A glutamate projects from a helix of our target, right beside an exposed leucine, so that a negative charge and a greasy patch lie side by side. The target is a bacterial holo-[acyl-carrier-protein] synthase, and the binder is a nanobody. Every structure you will hear about, and every effect on binding, comes from computer prediction, with nothing measured at the bench.

Here is the target: MNIGIDIIEVARIELSHAKYGRKFLERVLTDSEIAYCLSKSNPFESIAARFACKEAIGKALGTGISKDFGFHSVEISNDKFGKPVVKVRGKVKGLLRKKIHLSLSHTHDYAVAVAVIEP

And here is the starting nanobody: QVQLVESGGGSVQAGGSLRLSCAASGSTSGIFKVGWFRQAPGKEREGVAALFTGDGFAYYADSVKGRFTVSLDNAKNTVYLQMNSLKPEDTALYYCAARDLSGGLRRPAGSYDYWGQGTQVTVSA

Here is the predicted structure of the unmutated complex.
């Protein structure tokens, strides 16, 4: 059982956007994720949460964010009850036919995510 | 040092419009984010709108979305809040606030470095 955790300051995400604009968002999020997050009244909390989720999955794989697993390898969405759901985009070797459990939480200041990949 | 001065407040009937200004002076080159806040009597201060000065991206509280628009005039170092379709519940003291890069990467996301004194908006039924 592979586990990854990540915590990120929301302010880091805001500052990255202040420095790089939309290019930062495109590097770390899919188009669907950008549209969703930017529609929120607290968009950078939602962005930070997704960033933390992707980092946590990379840690659970043991690759981190790399050529084998990038920010666009997964897409984070919410079901009708608000629960986070992971969609794997394309074929990611370490995620093929794997069950991914994801939990996240955030405040105005921090986002934290835990990812568990079952064997 | 940055100083922020709000103006444009006043009284208006429901359905009316007002335009608030937030003029910044001093060492403003590090300002990357400007927020508008409001506080009604007996209520906690709430965020209304925010704008990133670099790319102009703005976002809004759900209660004002579609009615309020924030904009920036770089030449005048002034941020505006255009308030349309005003309702009695919009009655509040309105503040602008600014966030500076010099505060470092580890500052809380909800903190702002500079605050204005506020301008009153009163919306009568």

Numbering runs sequentially along each chain, without an antibody scheme. The glutamate is the target's Glu14, and the binder forms salt bridges to it with Lys33 of CDR1 and Arg99 of CDR3. The leucine is Leu15, covered by the binder's Phe32 and Leu105. CDR2 lies across the target's His17, Leu38, Pro43 and Phe44, while CDR3 reaches Val10, Ala11 and the loop residue Asp109. Each mutant is compared with the parent sequence, meaning the best design so far.

We begin with G104W in CDR3, where the binder's glycine only grazes the target's Leu15. Binding-wise, the variant is predicted to be impaired. No reliable pose emerges, so there are no new contacts to inspect. Tryptophan may simply be too large for this spot, and the parent stays.

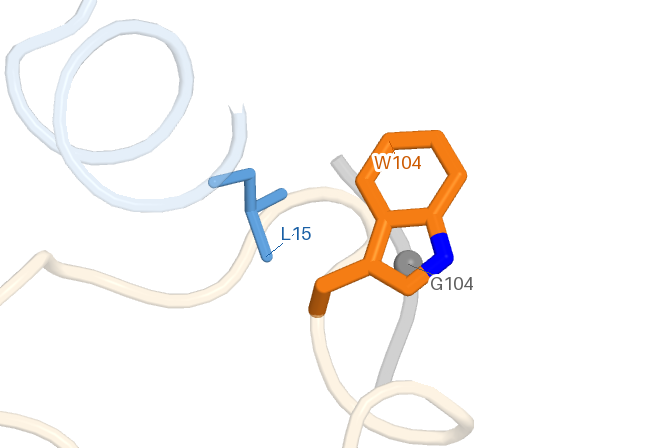
G104W beside the target's Leu15, with the old side chain in gray, the new one in orange and target residues in blue. Each close-up shows one of several predicted models, with close polar atoms joined by dashes; the text follows the consensus of the predictions, so the two can differ.

Over in CDR2 comes F57L. The binder's Phe57 rests against the target's His17, Leu38, Pro43 and Phe44. Predicted affinity improves. Leucine keeps His17 and Leu38 and lets go of the other two, so the gain comes without added contacts. Perhaps a smaller, branched hydrophobe settles here more easily than a rigid ring. This mutant becomes the parent.

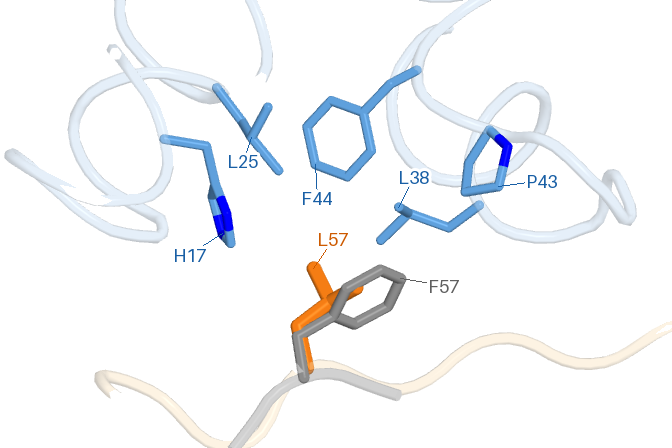
F57L among the target's His17, Leu25, Leu38, Pro43 and Phe44.

Nearby, Y59F removes the hydroxyl from a binder tyrosine that leans on the target's Pro43 and Phe44. Against the parent, the computed outcome is a loss. Phenylalanine retains only Pro43, and the binder's Ala109 loses its backbone hydrogen bond to the target's Asp109. The hydroxyl may help seat the ring, although it has no evident hydrogen bond to the target. We keep tyrosine.

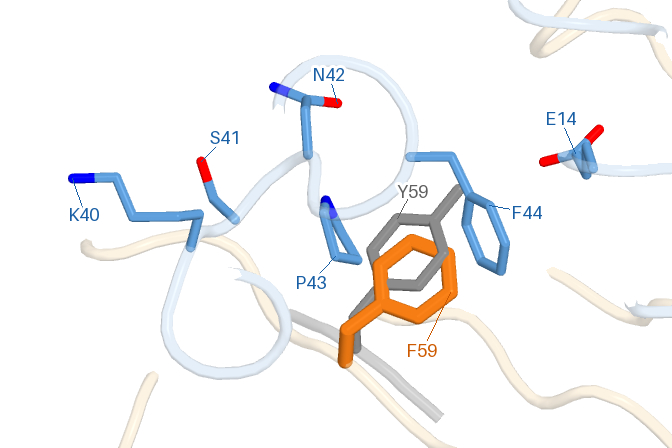
Y59F with the target's Glu14 and the stretch from Lys40 to Phe44.

Now take F52Y together with L105P. The binder's Phe52, in CDR2, touches the target's Glu14, His17 and Phe44, and its Leu105 touches Arg12 and Leu15. The modelled effect on binding is unfavorable. Tyr52 keeps its partners and adds a hydrogen bond to Glu14, but Pro105 makes no lasting contact. The binder's Tyr59 shifts from Phe44 to Ser41, and its Ala109 loses the backbone bond. Losing the leucine could outweigh the new hydrogen bond, but we cannot separate the replacements, and neither is kept.

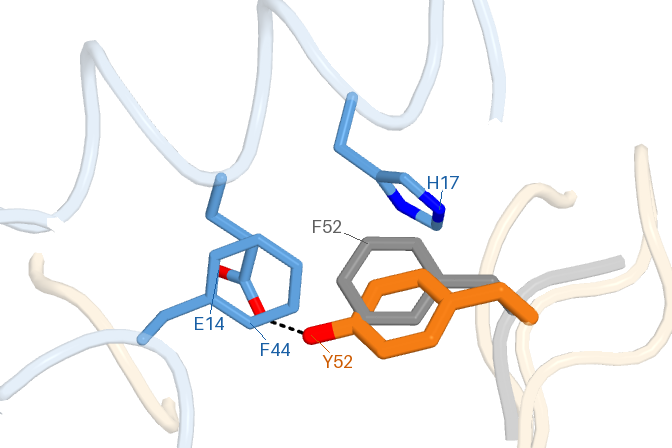
F52Y with the target's Glu14, His17 and Phe44.

Another pair, G104A and P108G, alters CDR3, where Gly104 brushes the target's Leu15 and Pro108 brushes its Asp109. Applied to this parent, the pair yields what is predicted to be a tighter binder. Ala104 now packs against Leu15, Gly108 lightly touches Ala11 and Asp109, and the binder's Gly110 gains a backbone hydrogen bond to Asp109. The methyl group may fill a small gap, and removing proline may let the loop relax. The credit belongs to the pair, and both go forward.

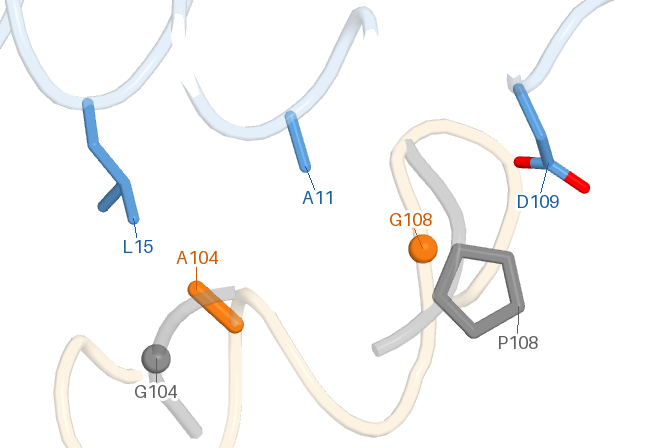
G104A and P108G with the target's Ala11, Leu15 and Asp109.

S102R changes a CDR3 serine that has no persistent contact with the target. When you put it into the binder, predicted affinity holds about level. Arginine finds no partner either, and the backbone bond from the binder's Gly110 disappears. A charge presumably offers little without something to pair with, so the parent is unchanged.

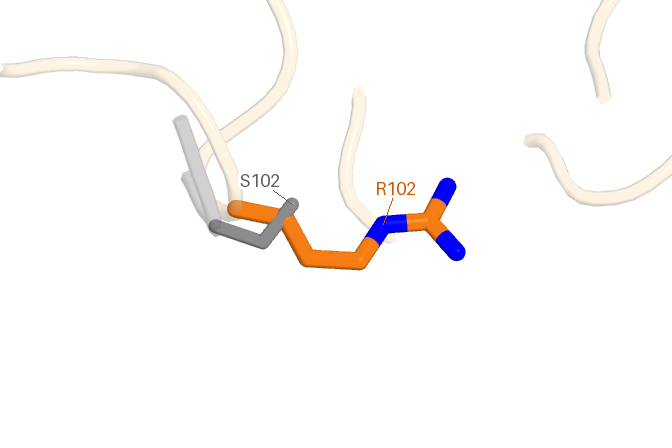
S102R, with no target residue near enough to be drawn.

F52Q replaces the binder's ring that lies against the target's Glu14, His17 and Phe44. In the model, this variant binds less well. Glutamine still reaches His17 and Phe44 but loses Glu14, which the binder's Phe32 now touches. A flexible polar chain probably covers this surface less well than a flat aromatic face. Phe52 stays.

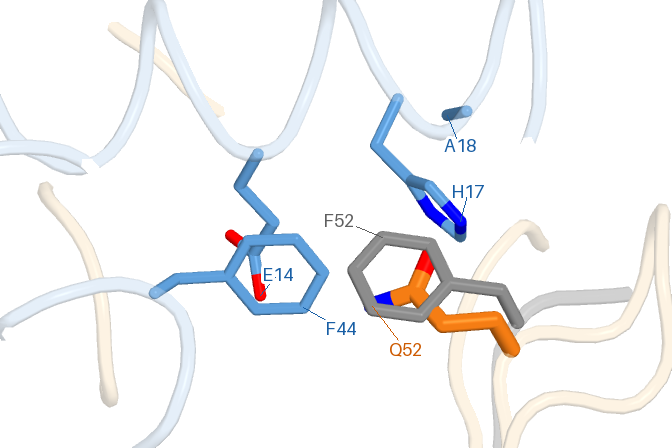
F52Q with the target's Glu14, His17, Ala18 and Phe44.

Back in CDR3 we have L101V, at a leucine that hardly reaches the target's Leu15. The expected affinity is improved. Valine, although shorter, packs properly against Leu15. It branches close to the backbone, which may put its methyl groups just where that leucine lies. Val101 joins the parent sequence.

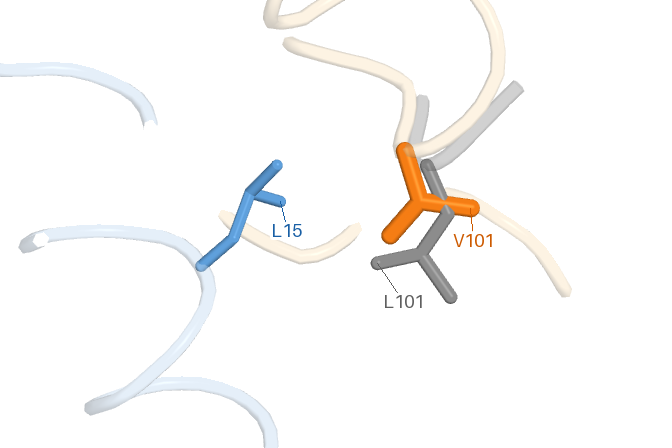
L101V beside the target's Leu15.

A104I enlarges the binder's alanine that sits against the same Leu15. Relative to the parent, the predicted outcome is a large loss. Isoleucine touches both Ala11 and Leu15 of the target, but the binder's Leu105 loses Ala11, Arg12 and Leu15. The extra bulk seems to displace its neighbor, which fits the earlier trouble with tryptophan here. We keep alanine.

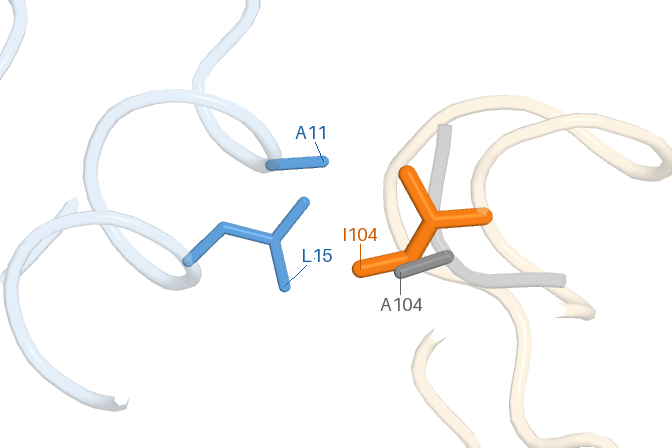
A104I with the target's Ala11 and Leu15.

L105D changes that neighbor on its own, putting a carboxylate where leucine covers the target's Ala11, Arg12 and Leu15. The computed effect on binding is unfavorable. Aspartate only skims Glu9 and Leu15 and forms no salt bridge with Arg12. The binder's Val101 also comes off Leu15, and its Gly110 loses the backbone bond. Despite the arginine, this patch appears to want a hydrophobic partner, and the leucine remains.

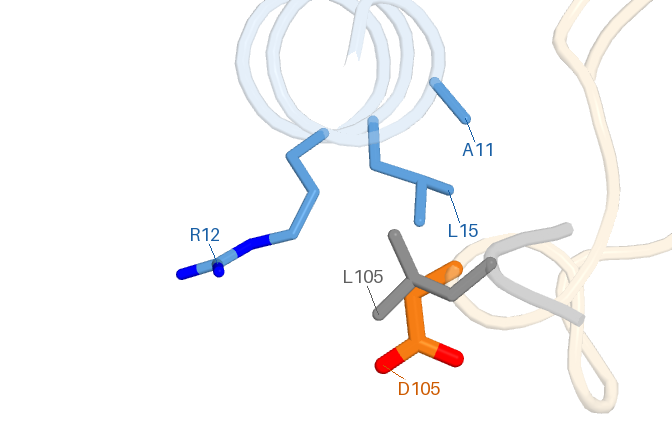
L105D with the target's Ala11, Arg12 and Leu15.

Consider V101G with L105G. Both binder side chains rest on the target's Leu15, and Leu105 also covers Ala11 and Arg12. Together these replacements yield a much looser binder in the prediction. Neither glycine holds a contact, the binder's Ala104 leaves Leu15, and its Ala109 loses both Ala11 and the bond to Asp109. Less hydrophobic surface and a floppier loop probably combine to unseat CDR3, though we cannot apportion the damage. The pair is dropped.

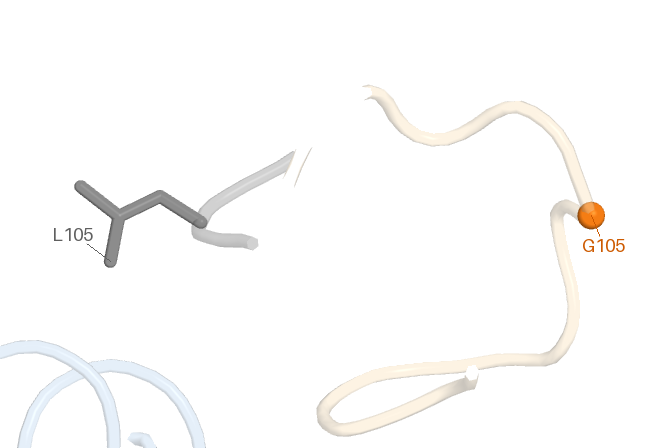
L105G, with the old binder laid onto the new pose and no target residue near enough to be drawn.

L57F and R99L span CDR2 and CDR3. The binder's Leu57 at this stage touches the target's His17, Leu38 and Phe44, and Arg99 forms its salt bridge with Glu14. When you put both in, modelled affinity falls sharply. Phe57 adds Pro43, while Leu99 scarcely meets Glu14, against which the binder's Lys33 now packs. Losing the charge pair is a plausible cause, but phenylalanine was already the less favored residue at 57, so the value of arginine is not isolated. The parent stands.

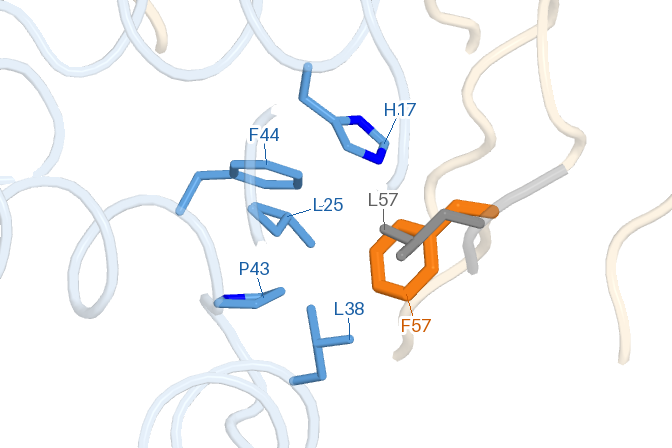
L57F with the target's His17, Leu25, Leu38, Pro43 and Phe44.

L57F can also be paired with V101L. The binder's Leu57 again starts out on the target's His17, Leu38 and Phe44, and Val101 on Leu15. Binding is predicted to be severely impaired. The ring regains Pro43, and Leu101 makes only glancing contact with Leu15. This reverses two replacements that each helped alone, and it suggests that fit matters more than size at these positions. We retain Leu57 and Val101.

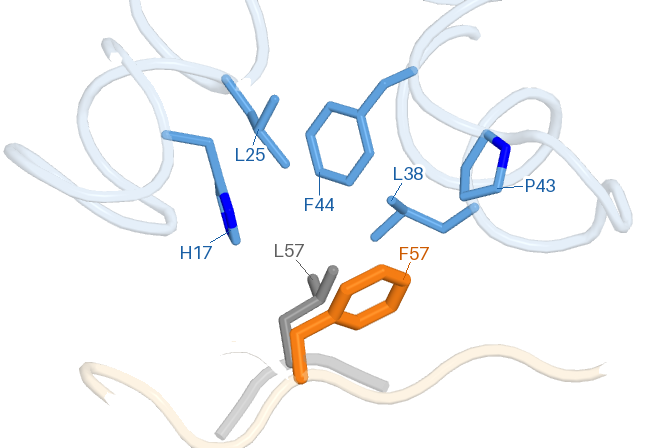
L57F, from the mutant that also carries V101L, among the target's His17, Leu25, Leu38, Pro43 and Phe44.

L105Q and G110N bring amides into CDR3. The binder's Leu105 covers the target's Ala11, Arg12 and Leu15, and Gly110 makes its backbone bond to Asp109. Computed affinity is compromised. Asn110 trades that bond for a hydrogen bond and packing with the target's His108, while Gln105 is left with a faint touch on Leu15. The lost hydrophobic cover resembles what we saw with aspartate, but either replacement could contribute. Neither is adopted.

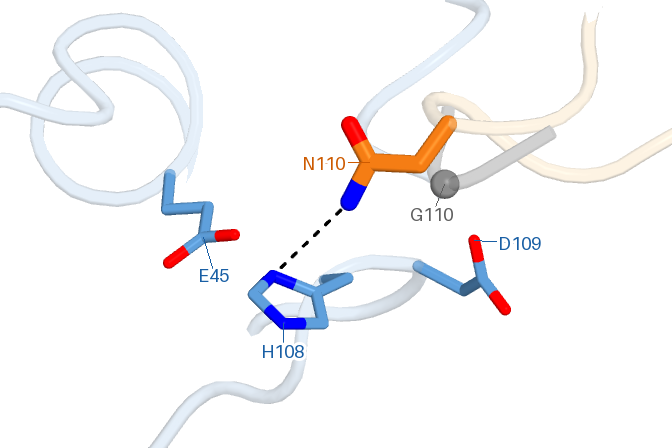
G110N with the target's Glu45, His108 and Asp109.

Y59I changes the CDR2 tyrosine, which in this parent lies on the target's Ser41 and Pro43. The predicted outcome, compared with the parent, is a loss. Isoleucine keeps only Pro43, and the binder's Phe52 slips off Ala18. As with phenylalanine here, the substitute covers less of the target, suggesting that the full reach of tyrosine matters. Tyr59 stays.

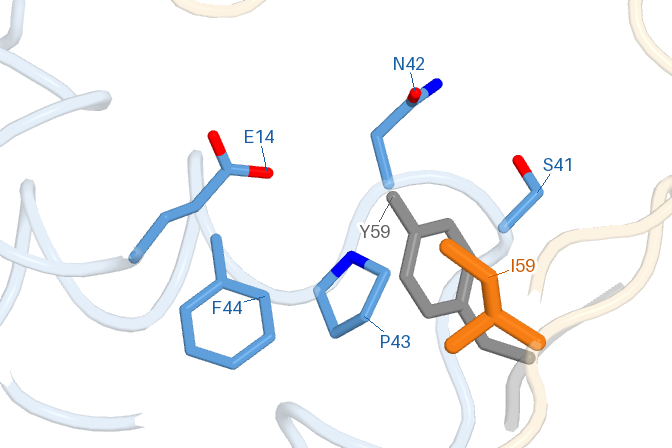
Y59I with the target's Glu14, Ser41, Asn42, Pro43 and Phe44.

The best design overall therefore carries F57L, L101V, G104A and P108G. It has a confidently modelled interface and is predicted to bind far better than the start.

Its sequence is: QVQLVESGGGSVQAGGSLRLSCAASGSTSGIFKVGWFRQAPGKEREGVAALFTGDGLAYYADSVKGRFTVSLDNAKNTVYLQMNSLKPEDTALYYCAARDVSGALRRGAGSYDYWGQGTQVTVSA

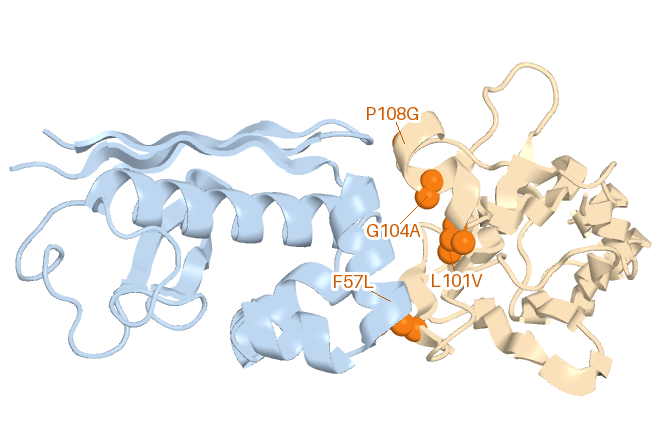
The whole final complex, with the target in pale blue, the binder in pale orange and the side chains that differ from the start as orange spheres.

So what does this target want? Around its Leu15, the predictions favor closely fitted hydrophobic groups from the binder: Phe32, valine at 101, a small residue at 104, and leucine at 105, which also covers Ala11 and Arg12. At the target's Glu14, the favored design keeps the positive charges of Lys33 and Arg99. The binder's Ala109 and Gly110 offer backbone hydrogen bonds to the target's Asp109, with glycine at 108 having arrived alongside Ala104.

On the face running from the target's His17 to Phe44, the predictions favor phenylalanine at binder position 52, leucine at 57 and tyrosine at 59. The binder's Asp55 hydrogen bonds to His17 and its Lys65 to the backbone of Ser39, though these, like Phe32 and Lys33, were never varied. The predictions argue against bulk at 104, against polar or stripped-down residues at 105, and against going back to the larger side chains at 57 and 101.